# Editing a minibinder against a bacterial Smr domain-containing protein

The target, an Smr domain-containing protein: MKLKLDLHDIFNKGHEIDKALRGIIDEAVQKKAATVEIIPGKGSGQLKKKVIRFLEQKDIKQLYHRIEKDGDNWGRLFVHFRHDAPTGRRGRGR

The starting 65-residue minibinder: QPRTVFDLSAFPYSANELFDIFDRAIARGRSLRRTRRRLRRELPRYMPDFIDFIYEIAEAEAAEQ

The site spanned a target strand, His65 to Asp70, and a neighboring helix bearing Lys48, Lys49, Ile52 and Arg53. The binder's first strand paired with the target strand, while its first and third helices met the target helix. All structures and binding changes here were computed from predicted interfaces, not measured.

## The first helix and the loop before it

Step 1 was F19W+E61R, and the variant was predicted to perform worse than the starting design. Binder Trp19 kept the phenylalanine's contacts and added a hydrogen bond to target Glu56, but binder Asp20 lost its salt bridge to target Arg53. Binder Arg61 put a positive charge beside target Lys49, where glutamate had formed a salt bridge. Either edit could have been responsible.

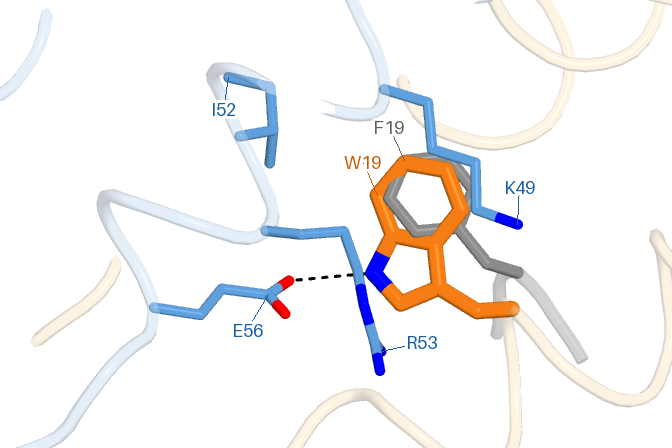
F19W beside target Lys49, Ile52, Arg53 and Glu56, with the old side chain gray, the new one orange and target residues blue. Only one of the repeated predictions is pictured each time, with dashes for its possible hydrogen bonds; a bond that most other predictions lack is treated as absent in the text.

Carrying L8M in step 2, the binder formed a stronger predicted interaction. Like leucine, methionine lay against target Tyr64 and Ile67, but its backbone hydrogen bond moved from target Lys61 to His65, which binder Ser9 also engaged. The unbranched side chain may have let the strand pairing extend. This became the working design.

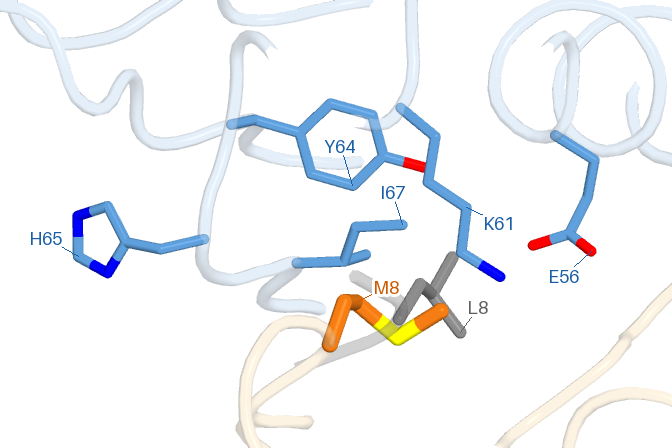
L8M near target Lys61, Tyr64, His65 and Ile67.

The computed binding call for step 3, D23W, was a large loss. Binder Asp23 had formed salt bridges with target Lys49 and Arg53, whereas tryptophan found no lasting partner. This basic patch probably needed the charge more than a big ring.

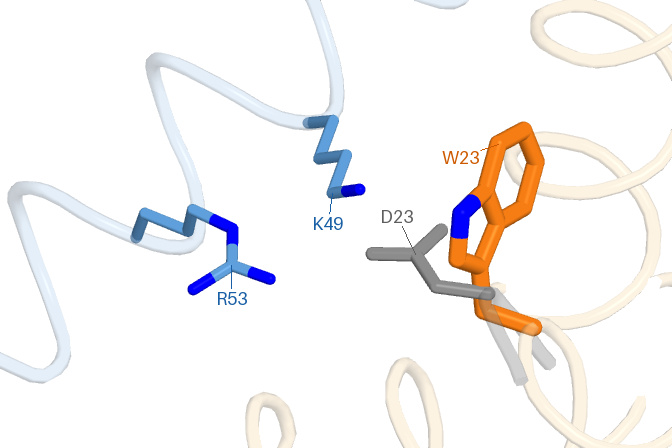
D23W with target Lys49 and Arg53.

## The hydrophobic contacts and the paired strand

In step 4, the modelled effect of F53L was detrimental. Binder Phe53 had nestled among target Ile52, Lys69, Trp74 and Leu77. Leucine reached only Lys69 and Trp74, suggesting that it was too small to fill the space.

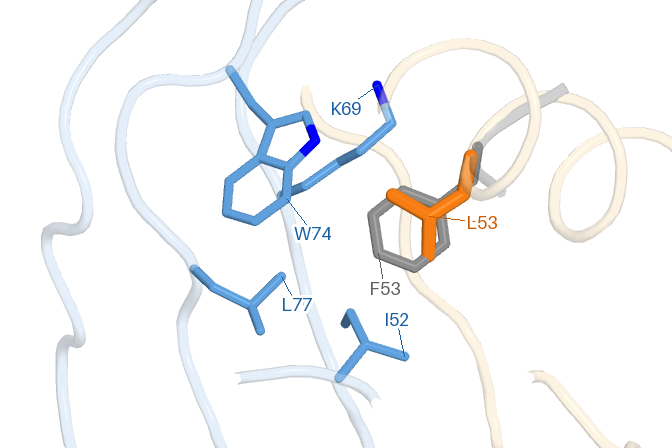
F53L among target Ile52, Lys69, Trp74 and Leu77.

For predicted binding, V5T+F6E in step 5 was severely detrimental. Binder Val5 had rested on target Arg66 and Glu68, and binder Phe6 had paired with the backbone of target Ile67. Neither replacement held a contact. The more polar side chains may have disrupted the strand pairing.

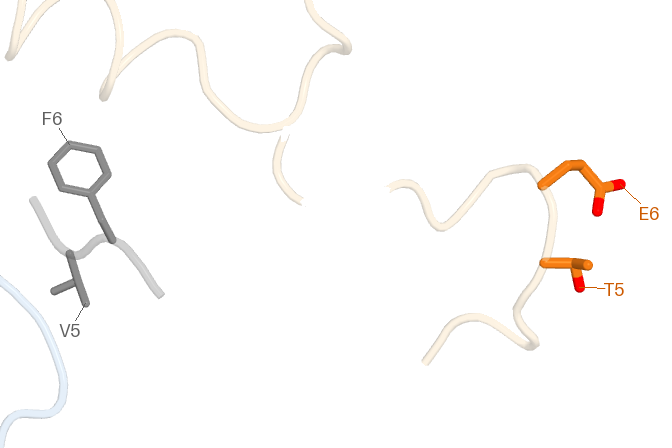
V5T+F6E, with the old binder laid onto the new pose and no target residue close enough to draw.

Step 6, M8A+F19G, was predicted to perform far worse than the working design. The variant could not be placed reliably, so its contacts were unknown. The edits removed side chains that had covered target Tyr64 and Ile67 and the helix around target Ile52. Glycine may also have destabilized the binder's helix.

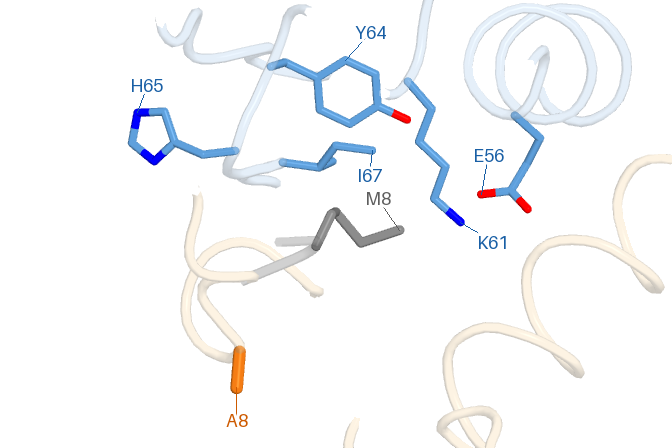
M8A near target Tyr64, His65 and Ile67, with the variant laid onto the earlier design's pose.

With F6L+E56A in step 7, the computed interaction was much weaker. Binder Leu6 preserved the backbone pairing but leaned on target Ile67 instead of Lys69. Binder Ala56 could not make the glutamate's hydrogen bond to target Trp74. The costs of the two edits could not be separated.

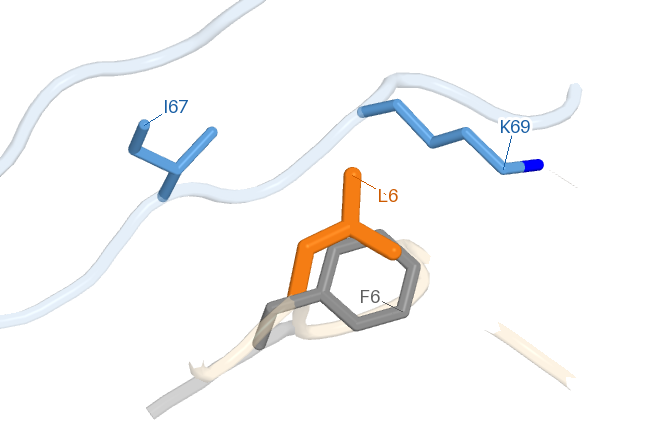
F6L beside target Ile67 and Lys69.

The prediction for step 8, F53Y, was a loss. Tyrosine stayed against target Ile52 and Lys69 but left Trp74 and Leu77, and binder Ile57 also lost touch with target Trp74. Together with F53L, this suggested a pocket suited to a ring without a polar hydroxyl.

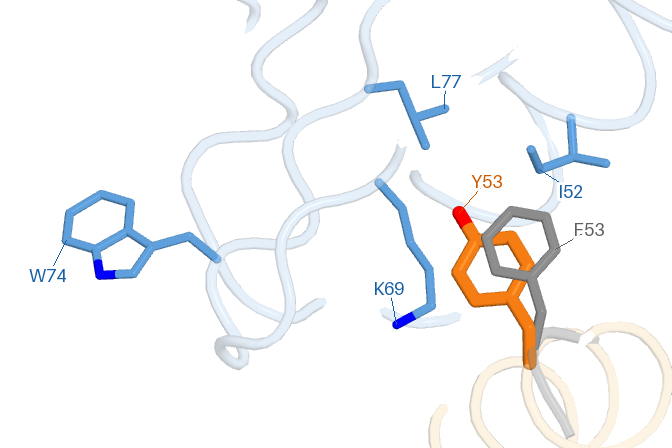
F53Y among target Ile52, Lys69, Trp74 and Leu77.

## The helical faces and the adjoining loop

The expected effect of N16D in step 9 was unfavorable. Binder Asn16 had hydrogen-bonded to target Arg53, and aspartate turned that into a salt bridge. However, it also sat beside target Glu56, where repulsion may have outweighed the new attraction.

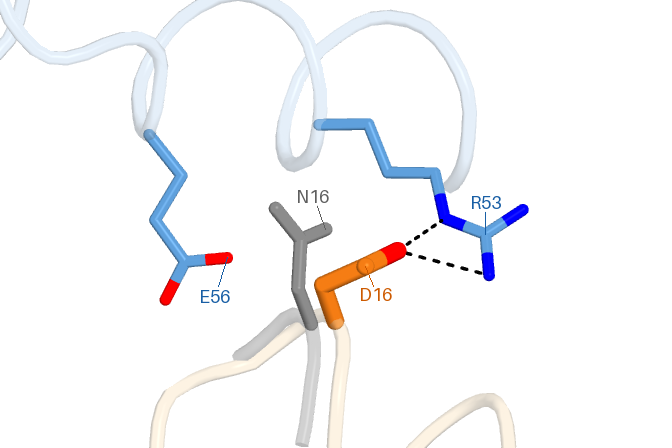
N16D with target Arg53 and Glu56.

For modelled binding, M8L+P48R in step 10 was neutral, and it was not kept. Binder Leu8 again bonded through its backbone to target Lys61 rather than His65, while binder position 48 stayed off the target. Since leucine had trailed methionine earlier, arginine may have compensated, though no contact of its own showed how.

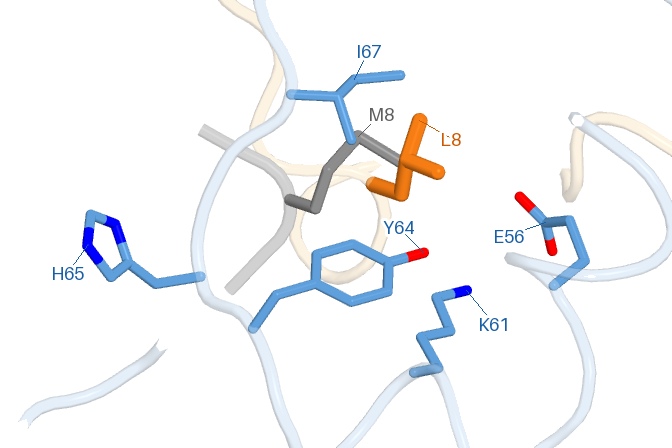
M8L near target Lys61, Tyr64, His65 and Ile67.

In step 11, the E56M+I57F variant performed far worse in the prediction, and no trustworthy bound arrangement emerged. Binder Glu56 had hydrogen-bonded to target Trp74, and binder Ile57 had fitted among target Lys48, Lys49 and Trp74. Losing that bond or crowding that slot could explain the result.

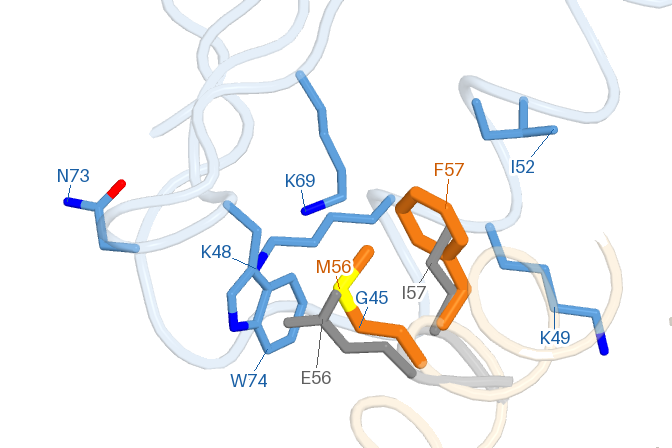
E56M+I57F near target Lys48, Lys49, Ile52 and Trp74.

Carrying D7N+A60F in step 12, the binder had a much weaker predicted interaction. Binder position 7 only grazed target His65 and Arg66, before and after. Binder Ala60 had brushed target Gly45, whereas phenylalanine lay against target Asn73. Binder Glu56 ended up near the like-charged target Asp72, and the pairing with target His65 disappeared, suggesting a wider shift.

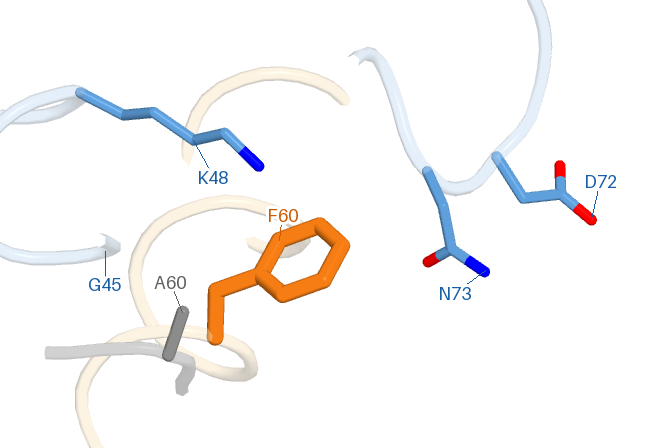
A60F with target Gly45, Lys48, Asp72 and Asn73.

The computed call for step 13, D7S+E61K, was a large loss. Binder Ser7 remained peripheral, though the pairing with target His65 again vanished. Binder Lys61 replaced the salt bridge to target Lys49 with a like-charge encounter. As with arginine in step 1, repulsion was plausible, but neither step isolated it.

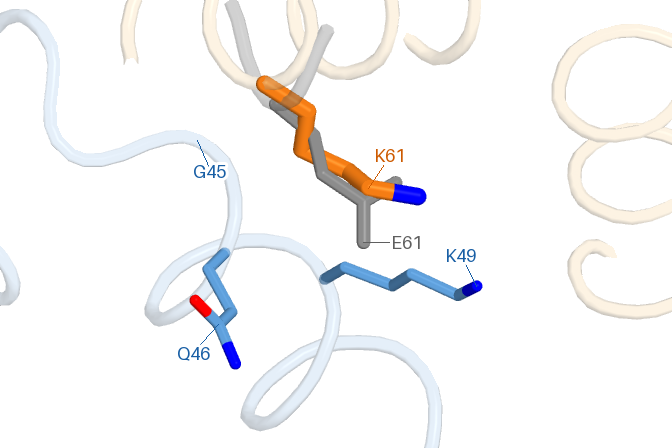
E61K beside target Gly45, Gln46 and Lys49.

In step 14, the predicted effect of S9D+A60E was favorable. Binder Asp9 traded serine's backbone bond to target His65 for a salt bridge with target Arg82. Binder Glu60 reached farther than alanine, touching target Gly43 and forming a salt bridge with target Lys48. Each acid found a positive partner, so either could have helped. Both entered the working design.

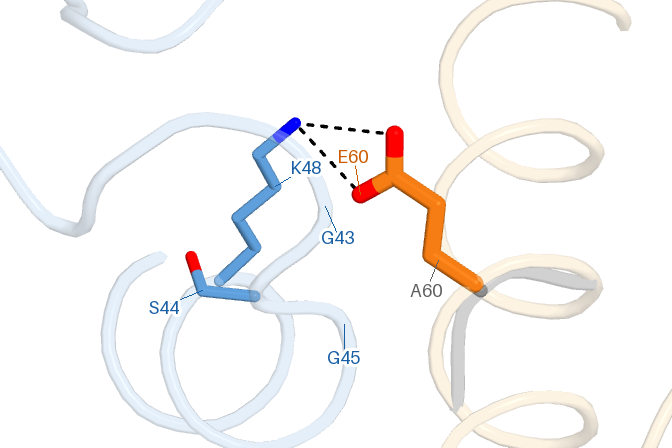
A60E with target Gly43, Ser44, Gly45 and Lys48.

## The strand, loop and first helix

For computed binding, D7H+F19K in step 15 was strongly detrimental, and the binder's placement was uncertain. Binder Asp7 had hardly met the target, while binder Phe19 had covered target Ile52 between Lys49 and Arg53. Lysine there would probably sacrifice hydrophobic contact and add repulsion, although the histidine may also have mattered.

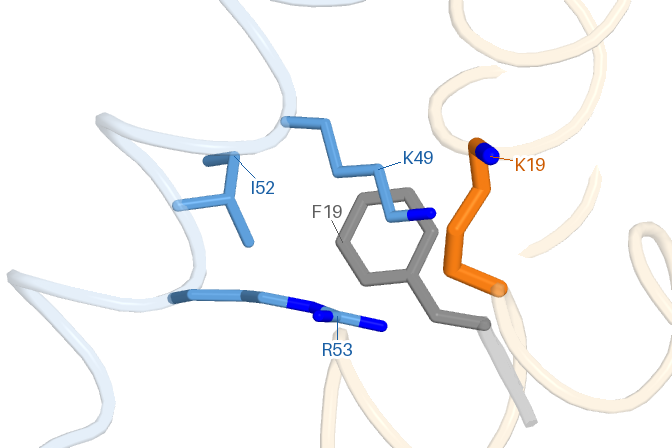
F19K near target Lys49, Ile52 and Arg53.

Step 16, T4I+P48R, was predicted to perform better and became the working design. Binder Ile4 kept threonine's backbone bond and packing with target Lys69, and binder Arg48 again had no lasting target contact. The contacts did not explain the gain. Isoleucine may have suited the lysine's hydrocarbon stem, or replacing proline may have helped the third helix.

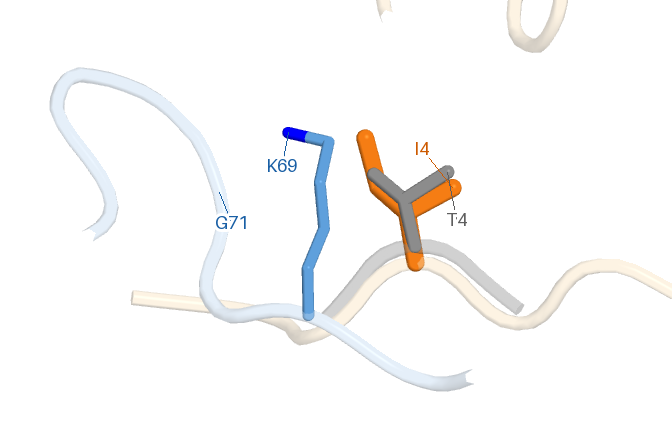
T4I beside target Lys69 and Gly71.

With I4Y+D23Q in step 17, the modelled interaction was far weaker. Binder Tyr4 retained the contacts with target Lys69, but binder Gln23 merely skimmed target Lys49, losing the salt bridges to it and Arg53. The echo of D23W pointed to the missing charge, without ruling out the tyrosine.

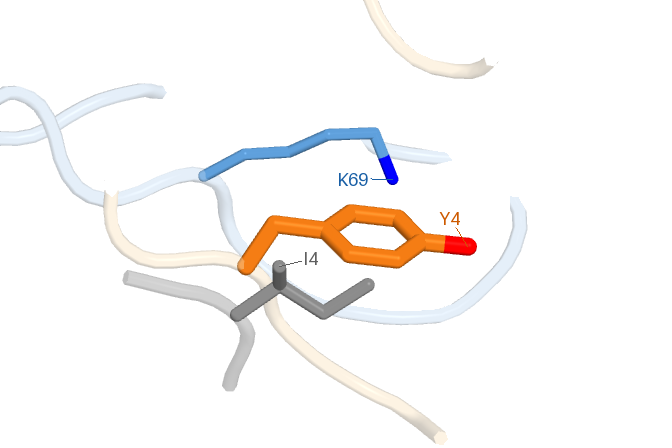
I4Y beside target Lys69.

The predicted call for step 18, M8L+D9L, was a loss. Binder Leu8 still touched target Tyr64 and Ile67 but gave up methionine's contacts with His65 and Arg66. Binder Leu9 could not replace the salt bridge to target Arg82. Both changes may have contributed.

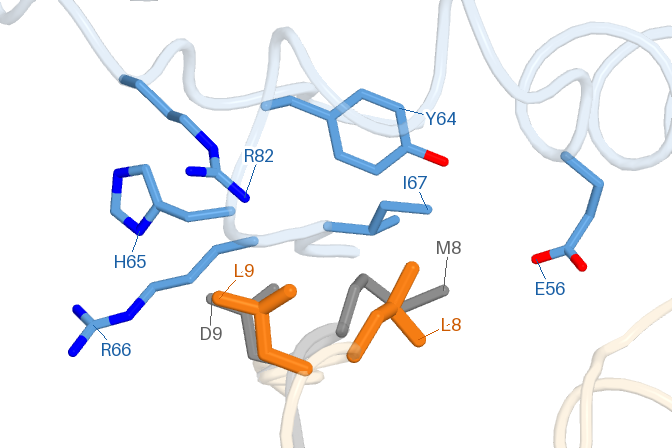
M8L+D9L near target Tyr64, His65, Arg66, Ile67 and Arg82.

## The whole interface

The best design came from step 16 and carried T4I+L8M+S9D+P48R+A60E. It was predicted to bind far better than the starting design, with a confidently modelled interface.

Its sequence: QPRIVFDMDAFPYSANELFDIFDRAIARGRSLRRTRRRLRRELPRYMRDFIDFIYEIAEEEAAEQ

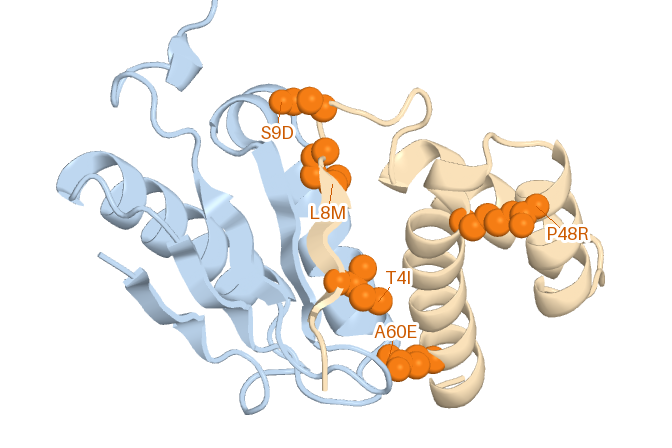
The final complex, with the target pale blue, the binder pale orange and side chains that differ from the start as orange spheres.

The predictions favored a binder that paired its strand with target His65, Ile67 and Lys69, using hydrophobic residues at binder positions 4 to 6 and methionine at 8. Around target Ile52 and Trp74, they favored keeping binder Phe19, Phe53 and Ile57. The evidence was cleanest at position 53, where both a smaller side chain and an added hydroxyl hurt.

Around that center, they favored acids facing the target's basic residues: binder Asp23 toward Lys49 and Arg53, Glu61 toward Lys49, Glu60 toward Lys48 and Asp9 toward Arg82. Of these, only Asp23 was edited alone. The predictions argued against positive charges beside target Lys49, polar replacements at binder positions 5 and 6, and an acid at binder position 16, where target Glu56 lay next to the basic partner.